Biochemist: The target is a cold-shock protein from Rhodopseudomonas: MNGTVTSFDKTKGYGFIAAEDGSRVFFHMSELRRNGTRAEPSVGEKWSFDVQHGDRGRFAANIKKVE

The starting antibody Fv, numbered sequentially along each chain, is: VH: QVQLVQSGAEVKKPGASVKVSCRASGYTSAIYIDSWVRQAPGQGLEWMGWIFEIVRKIDYSQKLQGRVTMTTDTSTNTVYMELRTLQSDDTAVYYCAREIITFDPYGDEKYDFVWGQGTTVTVSS VL: DVVMTQSPLSLPVTLGQPASISCRSSQSLVGSNGDNRLNWFQQGPGQSPRRLIYKATIRDSGVPDRFSGSGSGTDFTLKISRVEAEDVGVYYCMQDVTSPYTFGGGTKVEIK

Predicted complex (target, then binder):
């Protein structure tokens, strides 16, 4: 699934993605670090990702920058 | 509408511990971050820490590190703050607060911030 | 820690008149998204605090439009265009750009 970063809170390390299907998807920096990415997200970045369902809701996993 | 209801007032002796509860009601599934803030008599507000349950992250005020524990019970929608080794200067009103992140019909983020009614903790010998 | 300095400490105001409260931070409150991480809270006598403004300028839900926030970087202002009796209380600014989160010392608004 592809989407665009719409927000990022640096202190708490979370943000949201506006997915191409119209949904909003939560992400945390730990998923980027798990994939070896060290750069902070910027609003407007385009990402590809998988949507996973955890006990506490849906989140973005396997995040890769598209652009 | 989210409401936060805290446990009742407590009187403690120096060296004891106190555990304050904060029960959330009136909300749907949402992303939220809980904070604890205290206010000594006649004084301003002091941030104690936050707990971000969805990612199991906690940040405590360095001043209180080692004496404070924040926990959650998601089955009862309750957040707890325990402060150990109480001293007289821990006498304060203790507030929980919750920031709630939702989305409006256009998909824009909406941030709501609610406070509990406060819990008076008095530490005296 | 980020030091938050409010002025004035006490602000007596005539009903229906404007009020202005200043908050200055010891360092920039601009977050990674370019937003100003500055909040304003109101605490009426014997009451819990209530958030009025977040991100320096955005009113929280249910906050009357007589409250407005402005400023950026290190200098911020809360304005009440026409003070009403229910506006009495202590106003606090707070930064949430970096831990530990810190509050200003408060500004007491009262009717003279």
């Amino acid at each position: 699934m592809n989407g665009t970063v719409t927000s990022f809170d640096k202190t708490k390390g979370y943000g949201f993605i506006a997915a191409e299907d119209g949904s909003r998807v939560f992400f945390h920096m730990s998923e980027l670090r798990r994939n070896g990415t060290r750069a902070e997200p910027s609003v407007g970045e385009k990402w590809s990702f998988d949507v996973q369902h955890g006990d506490r809701g849906r989140f973005a996993a396997n995040i890769k920058k598209v652009e | 509408q989210v409401q936060l209801v805290q446990s009742g007032a407590e009187v403690k002796k120096p060296g004891a511990s106190v555990k304050v509860s904060c029960r959330a009601s009136g909300y749907t599934s949402a992303i939220y971050i809980d904070s604890w803030v205290r206010q000594a008599p006649g004084q301003g507000l002091e941030w104690m820490g936050w707990i971000f349950e969805i990612v199991r992250k906690i940040d405590y005020s360095q001043k209180l590190q080692g004496r404070v524990t924040m926990t959650t019970d998601t089955s009862t929608n309750t957040v707890y703050m325990e402060l150990r080794t109480l001293q007289s200067d821990d006498t304060a009103v203790y507030y929980c607060a919750r920031e709630i992140i939702t989305f409006d019909p256009y998909g824009d983020e909406k941030y709501d911030f609610v406070w509990g009614q406060g819990t008076t903790v008095t530490v005296s010998s | 820690d980020v030091v938050m300095t409010q002025s004035p400490l006490s602000l007596p105001v005539t009903l229906g008149q404007p009020a202005s409260i200043s908050c200055r931070s010891s360092q920039s409150l601009v977050g990674s998204n370019g937003d100003n991480r500055l909040n304003w809270f109101q605490q009426g006598p014997g009451q819990s605090p209530r958030r009025l403004i977040y991100k320096a300028t955005i009113r929280d839900s249910g906050v009357p439009d007589r409250f407005s926030g402005s400023g950026s970087g290190t200098d911020f202002t809360l304005k009440i265009s026409r003070v009403e009796a229910e506006d009495v209380g202590v106003y606090y600014c707070m930064q949430d750009v970096t831990s530990p989160y810190t509050f200003g010392g408060g500004t007491k608004v009262e009717i003279k």

Structural biologist: All the structures and binding effects here are computed, not measured.

Biochemist: What does aspartate in place of heavy-chain Glu53 do?

Structural biologist: This CDR-H2 glutamate has no steady target contact. The mutation is predicted to be neutral, despite a new salt bridge to target Arg56, so glutamate stays.

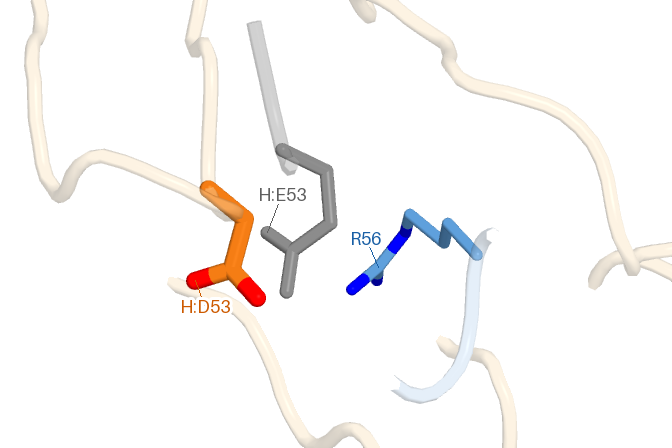
Aspartate in place of heavy-chain Glu53 near target Arg56, with the old side chain gray, the new orange and the target blue. Dashes in these pictures mark polar contacts in a single prediction; some don't hold up in repeat predictions, and the text doesn't count them.

Biochemist: And glutamate in place of heavy-chain Tyr106?

Structural biologist: The tyrosine, in CDR-H3, only grazes target Arg24. The variant ranks about level and is set aside. Glutamate also just brushes Arg24, so its charge apparently goes unused.

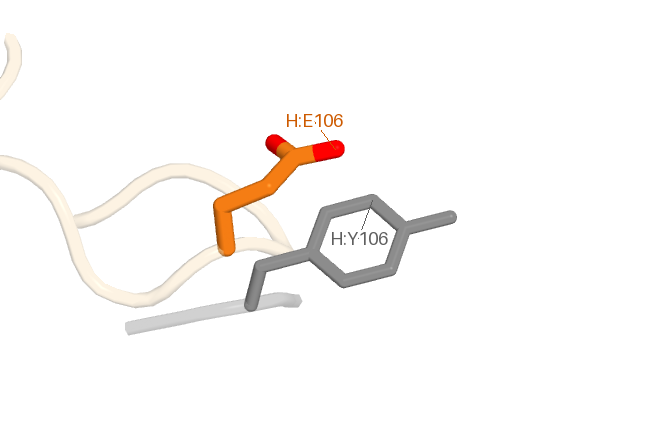
Glutamate in place of heavy-chain Tyr106, with no target residue close enough to draw.

Biochemist: What about tyrosine in place of light-chain Asp96?

Structural biologist: Asp96, in CDR-L3, makes slight contact with target Thr11. The prediction hardly moves, and aspartate stays. The ring finds no lasting partner.

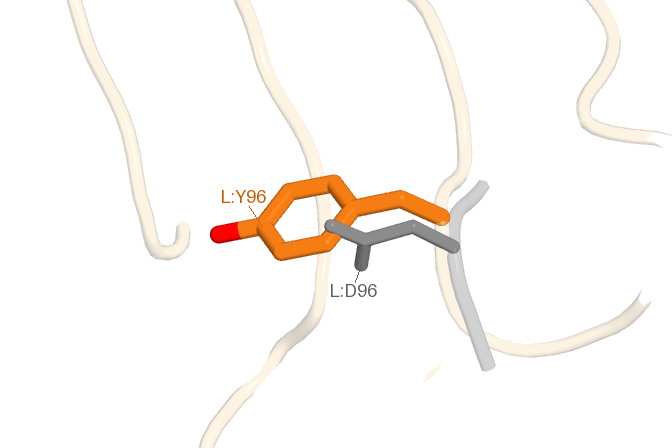
Tyrosine in place of light-chain Asp96, with no target residue within drawing range.

Biochemist: Glycine in place of light-chain Arg37?

Structural biologist: This CDR-L1 arginine forms a salt bridge with target Asp9. The mutation is predicted to be neutral and is not kept. The bridge disappears, but one between heavy-chain Asp108 and target Arg24 may compensate.

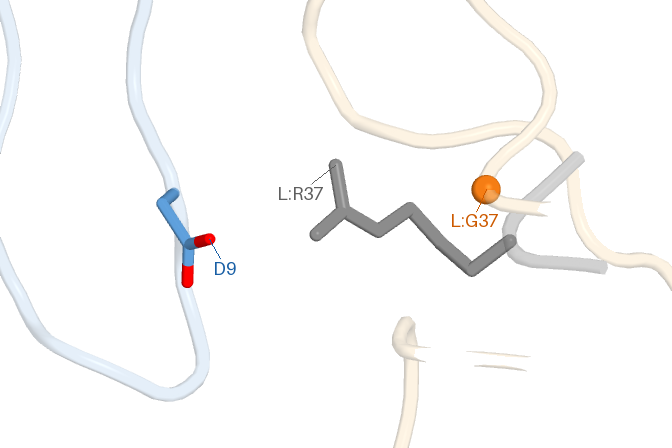
Glycine in place of light-chain Arg37, beside target Asp9.

Biochemist: Suppose we combine threonine in place of heavy-chain Phe52, arginine in place of heavy-chain Glu109 and tyrosine in place of light-chain Arg37.

Structural biologist: Phe52 lies against target Lys12, Tyr14 and Phe26. Glu109 hydrogen-bonds to target Ser7 and touches Phe16, while Arg37 pairs with Asp9. The variant comes out behind in the prediction and is dropped. It cannot be placed reliably on the target, so the contacts offer no explanation.

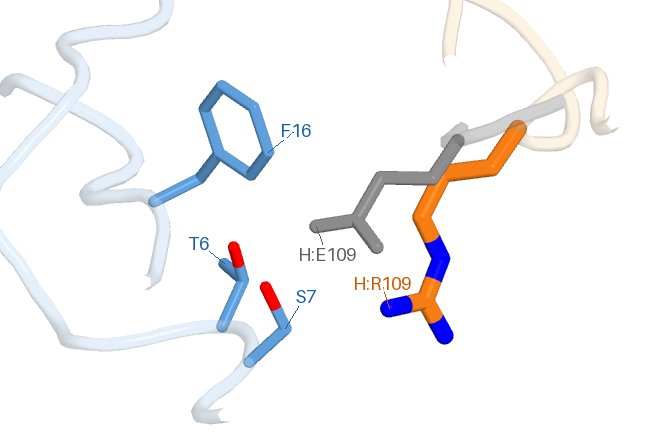
Arginine in place of heavy-chain Glu109, laid onto the earlier pose near target Thr6, Ser7 and Phe16.

Biochemist: How about threonine in place of light-chain Ser32?

Structural biologist: The serine skims target Phe8 and Lys10. The ranking is essentially unchanged, so serine stays. Threonine hydrogen-bonds to the Phe8 backbone and rests against Lys10, but extra contacts need not improve a design.

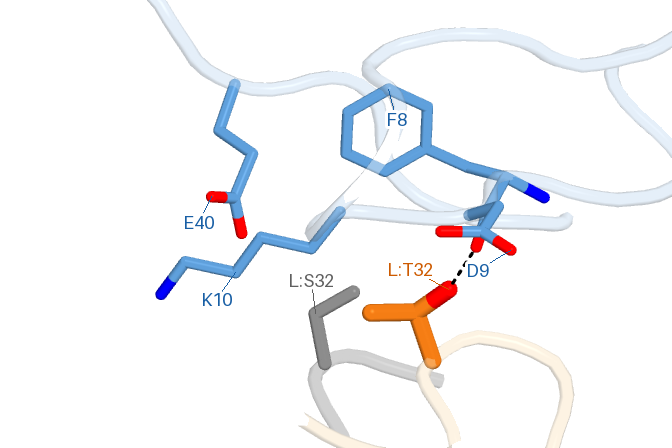
Threonine in place of light-chain Ser32, near target Phe8, Asp9 and Lys10.

Biochemist: In the heavy chain, what about glycine in place of Ala30, tyrosine in place of Phe103 and serine in place of Pro105?

Structural biologist: Only Phe103, in CDR-H3, has steady contacts, with target Phe16 and Arg24. The combination is predicted to strengthen binding and becomes the working design. Tyr103 keeps those contacts, reaches target Arg58 and hydrogen-bonds to the backbones of Phe26 and Arg58. The Gly30 backbone bonds to target Arg56, while Ser105 has no steady partner. The hydrogen bonds plausibly help, though this variant cannot apportion credit.

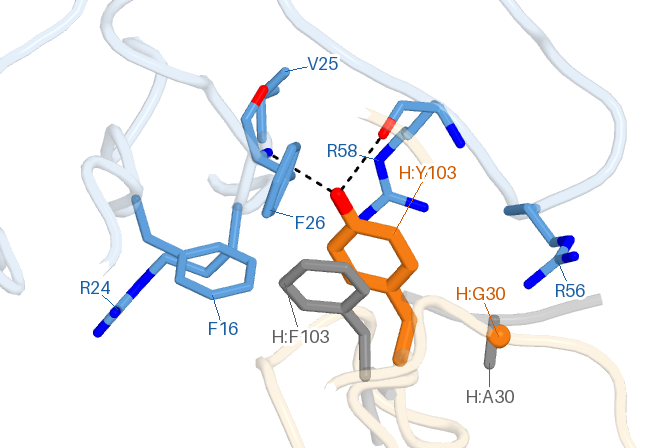
Tyrosine in place of heavy-chain Phe103 and glycine in place of Ala30, with the old binder laid onto the new pose near target Phe16, Phe26, Arg56 and Arg58.

Biochemist: Next, aspartate in place of heavy-chain Glu99, leucine in place of heavy-chain Tyr103 and glycine in place of light-chain Asn33?

Structural biologist: Glu99 grazes target Tyr14, Tyr103 makes those backbone bonds, and Asn33 touches target Ser7 and Val43. This variant ranks lower and is discarded. Leu103 still meets Phe16 and Arg24, but its side chain cannot hydrogen-bond. Asp99 and Gly33 lose contact too, so the cost may be shared.

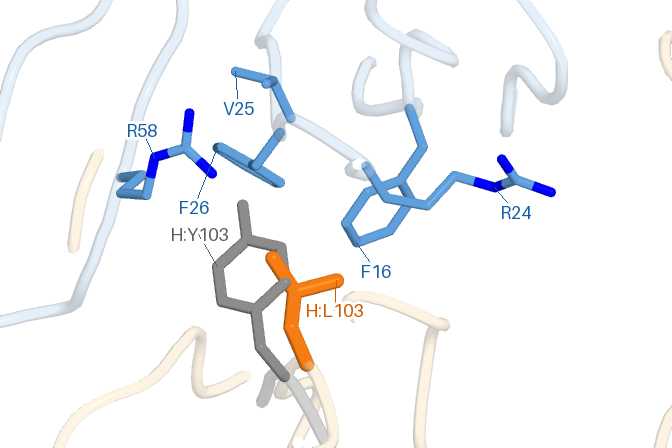
Leucine in place of heavy-chain Tyr103, near target Phe16, Arg24, Phe26 and Arg58.

Biochemist: And heavy-chain aspartate in place of Glu53, threonine in place of Tyr103 and proline in place of Glu109?

Structural biologist: In the working design, Glu53 forms a salt bridge with target Arg56 and Glu109 with Arg24, while Tyr103 spans Phe16 to Arg58. The set is expected to hurt, so we leave it. Both bridges vanish and Thr103 touches only Arg24. Any of these losses could matter.

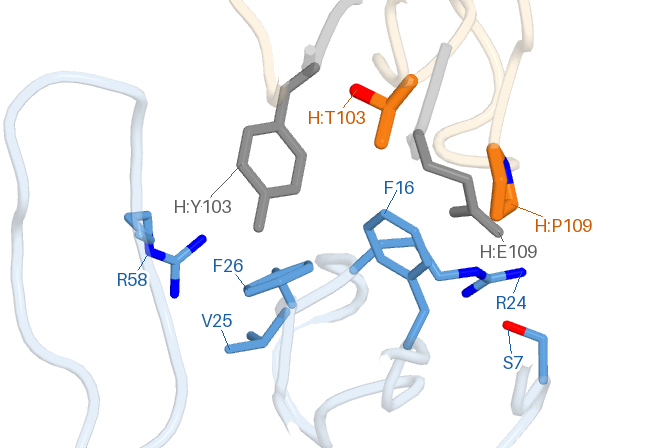
Threonine in place of heavy-chain Tyr103 and proline in place of Glu109, near target Phe16, Arg24 and Arg58.

Biochemist: What about just phenylalanine in place of heavy-chain Tyr103?

Structural biologist: The tyrosine combines ring contacts with bonds to the target backbone. Reverting it is predicted to weaken binding, so tyrosine stays. Phenylalanine still meets target Phe16 and Arg24 but loses Arg58 and the hydrogen bonds. The hydroxyl is the only difference, and it probably anchors the loop.

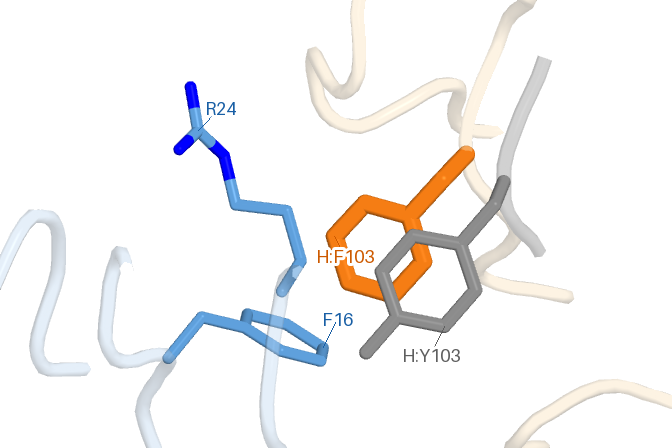
Phenylalanine in place of heavy-chain Tyr103, with the old binder laid onto the new pose near target Phe16 and Arg24.

Biochemist: Methionine in place of heavy-chain Tyr32?

Structural biologist: This CDR-H1 ring lies against target Arg56. The variant ranks far lower and is rejected. Methionine scarcely reaches Arg56, and the bond from heavy-chain Gly30 to that residue goes too. A flat aromatic face probably holds the arginine better than a flexible chain.

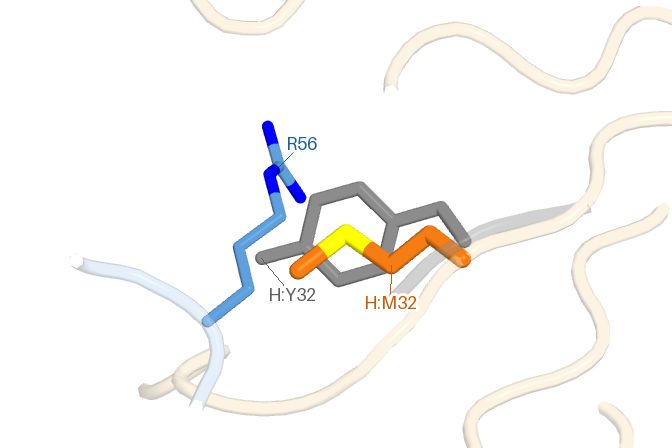
Methionine in place of heavy-chain Tyr32, beside target Arg56.

Biochemist: What about heavy-chain glycine in place of Ile33, tyrosine in place of Phe52 and leucine in place of Tyr103?

Structural biologist: Ile33 and Phe52 both contact target Lys12 and Tyr14, and Tyr103 bonds to the Phe26 and Arg58 backbones. The variant comes out far behind in the prediction and goes no further. With no trustworthy bound structure, I can only suspect the loss of isoleucine's bulk and Tyr103's hydroxyl.

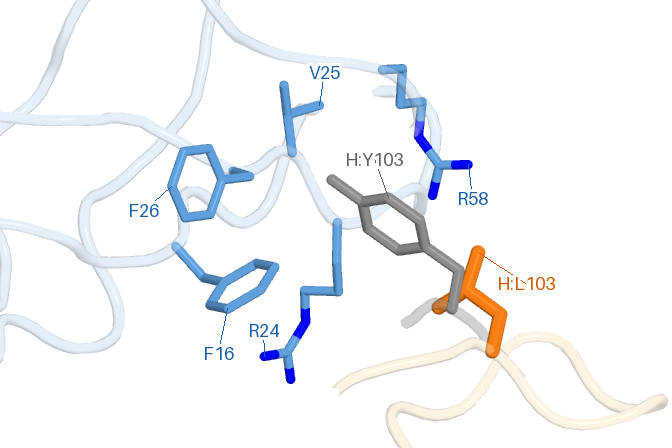
Leucine in place of heavy-chain Tyr103, laid onto the earlier pose near target Phe16, Arg24, Phe26 and Arg58.

Biochemist: Aspartate in place of heavy-chain Glu109?

Structural biologist: The glutamate touches target Phe16 and pairs with Arg24. Shortening it is predicted to be deleterious, so it stays. Aspartate keeps both interactions, but heavy-chain Tyr103 loses its bond to target Phe26, and Gly30 its bond to Arg56. Perhaps the shorter reach shifts the fit.

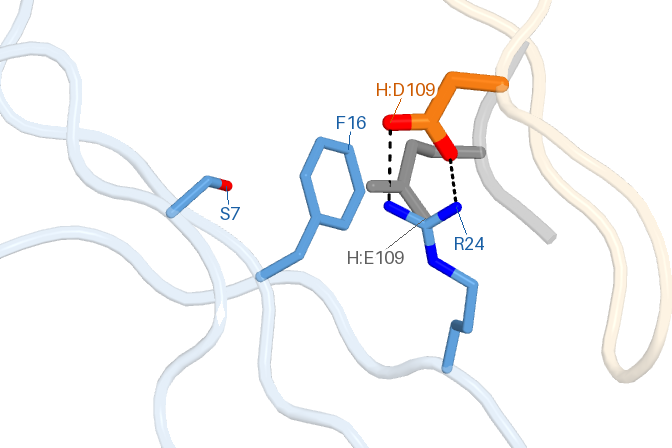
Aspartate in place of heavy-chain Glu109, near target Ser7, Phe16 and Arg24.

Biochemist: And glutamate in place of light-chain Tyr101?

Structural biologist: This CDR-L3 tyrosine touches target Thr11 and hydrogen-bonds to Lys12. The mutation is expected to help and joins the working design. Glutamate forms a salt bridge with Lys12, and the charge pairing apparently outweighs the lost ring contact.

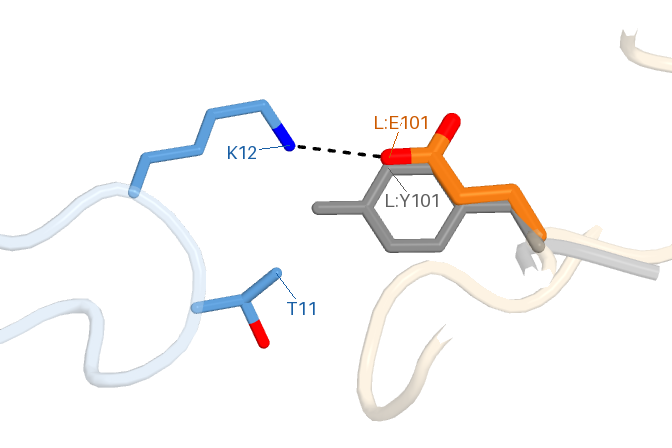
Glutamate in place of light-chain Tyr101, near target Thr11 and Lys12.

Biochemist: Isoleucine in place of heavy-chain Glu53?

Structural biologist: Glu53 pairs with target Arg56. The change is predicted to weaken binding greatly and is dropped. Isoleucine makes no steady contact, and heavy-chain Tyr103 loses hold of target Arg58. Since aspartate alone is tolerated in the starting design, negative charge seems to be what counts.

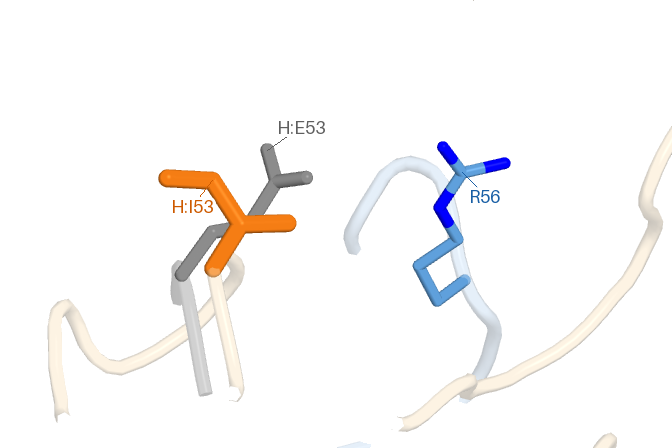
Isoleucine in place of heavy-chain Glu53, near target Arg56.

Biochemist: What about alanine in place of heavy-chain Gly107?

Structural biologist: The glycine's backbone hydrogen-bonds to target Arg24 and Arg58. The variant ranks about the same, and glycine stays. Alanine loses those bonds, possibly offset by a salt bridge between heavy-chain Asp108 and target Arg24.

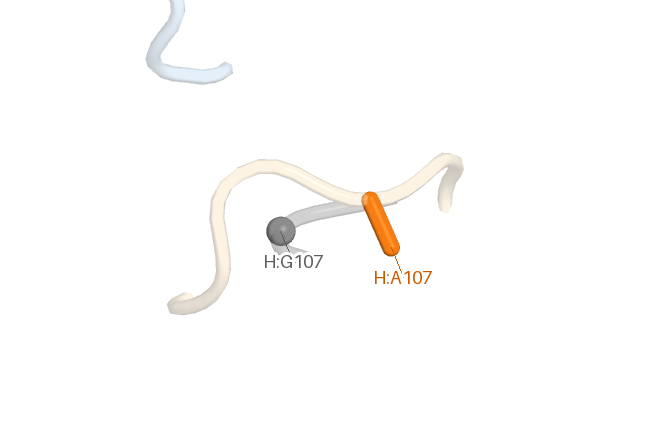
Alanine in place of heavy-chain Gly107, with the old binder laid onto the new pose and no target residue near enough to draw.

Biochemist: Tryptophan in place of heavy-chain Asp108?

Structural biologist: In the working design, this CDR-H3 aspartate rests against target Arg24 without a salt bridge. Tryptophan comes out ahead in the prediction and is carried forward. It keeps the Arg24 contact and hydrogen-bonds to the backbone of target Gly22. The indole likely suits this spot by offering both a broad face and a hydrogen-bond donor.

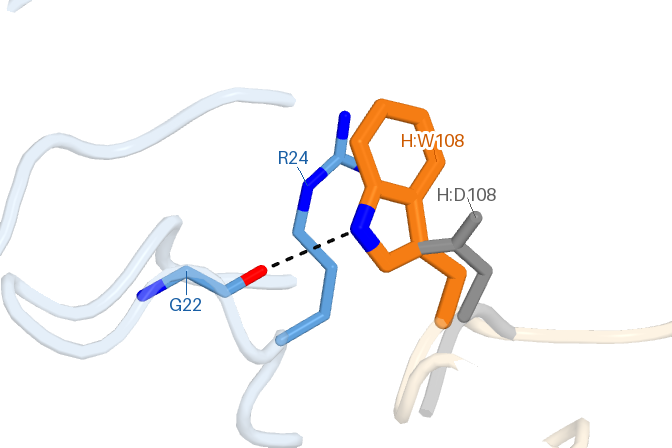
Tryptophan in place of heavy-chain Asp108, near target Gly22 and Arg24.

Biochemist: And glutamate in place of light-chain Arg37?

Structural biologist: The arginine still pairs with target Asp9. The variant ranks lower and is not kept. Glutamate finds no steady partner, and several CDR-H3 hydrogen bonds to the target disappear. Glycine is tolerated here in the starting design, so repulsion from Asp9 may matter more than the missing bridge.

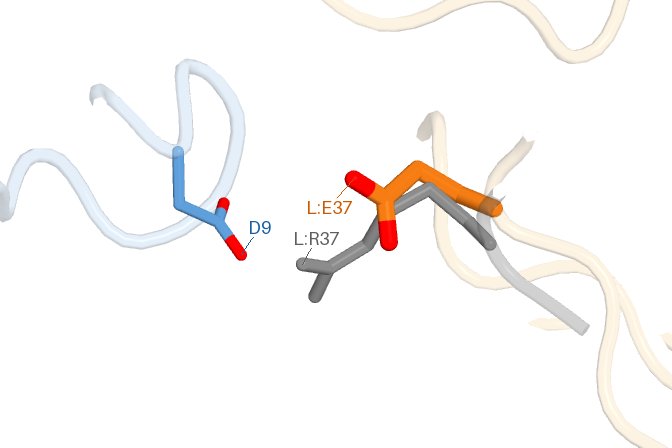
Glutamate in place of light-chain Arg37, near target Asp9.

Biochemist: Which design is best overall?

Structural biologist: The one with heavy-chain Gly30, Tyr103, Ser105 and Trp108 plus light-chain Glu101. It ranks far higher than the start, and its predicted interface is confident: VH: QVQLVQSGAEVKKPGASVKVSCRASGYTSGIYIDSWVRQAPGQGLEWMGWIFEIVRKIDYSQKLQGRVTMTTDTSTNTVYMELRTLQSDDTAVYYCAREIITYDSYGWEKYDFVWGQGTTVTVSS VL: DVVMTQSPLSLPVTLGQPASISCRSSQSLVGSNGDNRLNWFQQGPGQSPRRLIYKATIRDSGVPDRFSGSGSGTDFTLKISRVEAEDVGVYYCMQDVTSPETFGGGTKVEIK

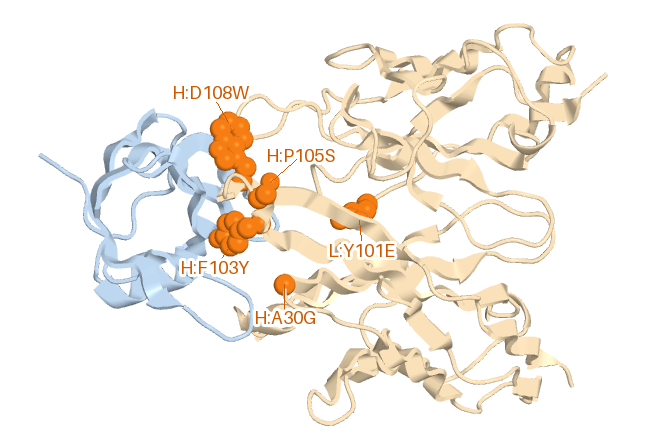
The final complex, with the target pale blue, the binder pale orange and side chains differing from the start as orange spheres.

Biochemist: What does this target want from a binder?

Structural biologist: The predictions favor aromatic rings and acids around its basic residues. In the heavy chain, that means Tyr32 and Glu53 at target Arg56, and Trp108 and the full-length Glu109 at target Arg24. Position 103 prefers tyrosine, with a ring for target Phe16 and a hydroxyl for the nearby backbone. Light-chain Glu101 answers target Lys12. Heavy-chain Ile31, Ile33, Phe52 and Ile101 cover the target's aromatic patch of Tyr14, Phe16 and Phe26, though none is tested alone.

The predictions argue against removing the heavy chain's ring at 32, charge at 53 or hydroxyl at 103, shortening its Glu109, or putting an acid at light-chain 37, opposite target Asp9.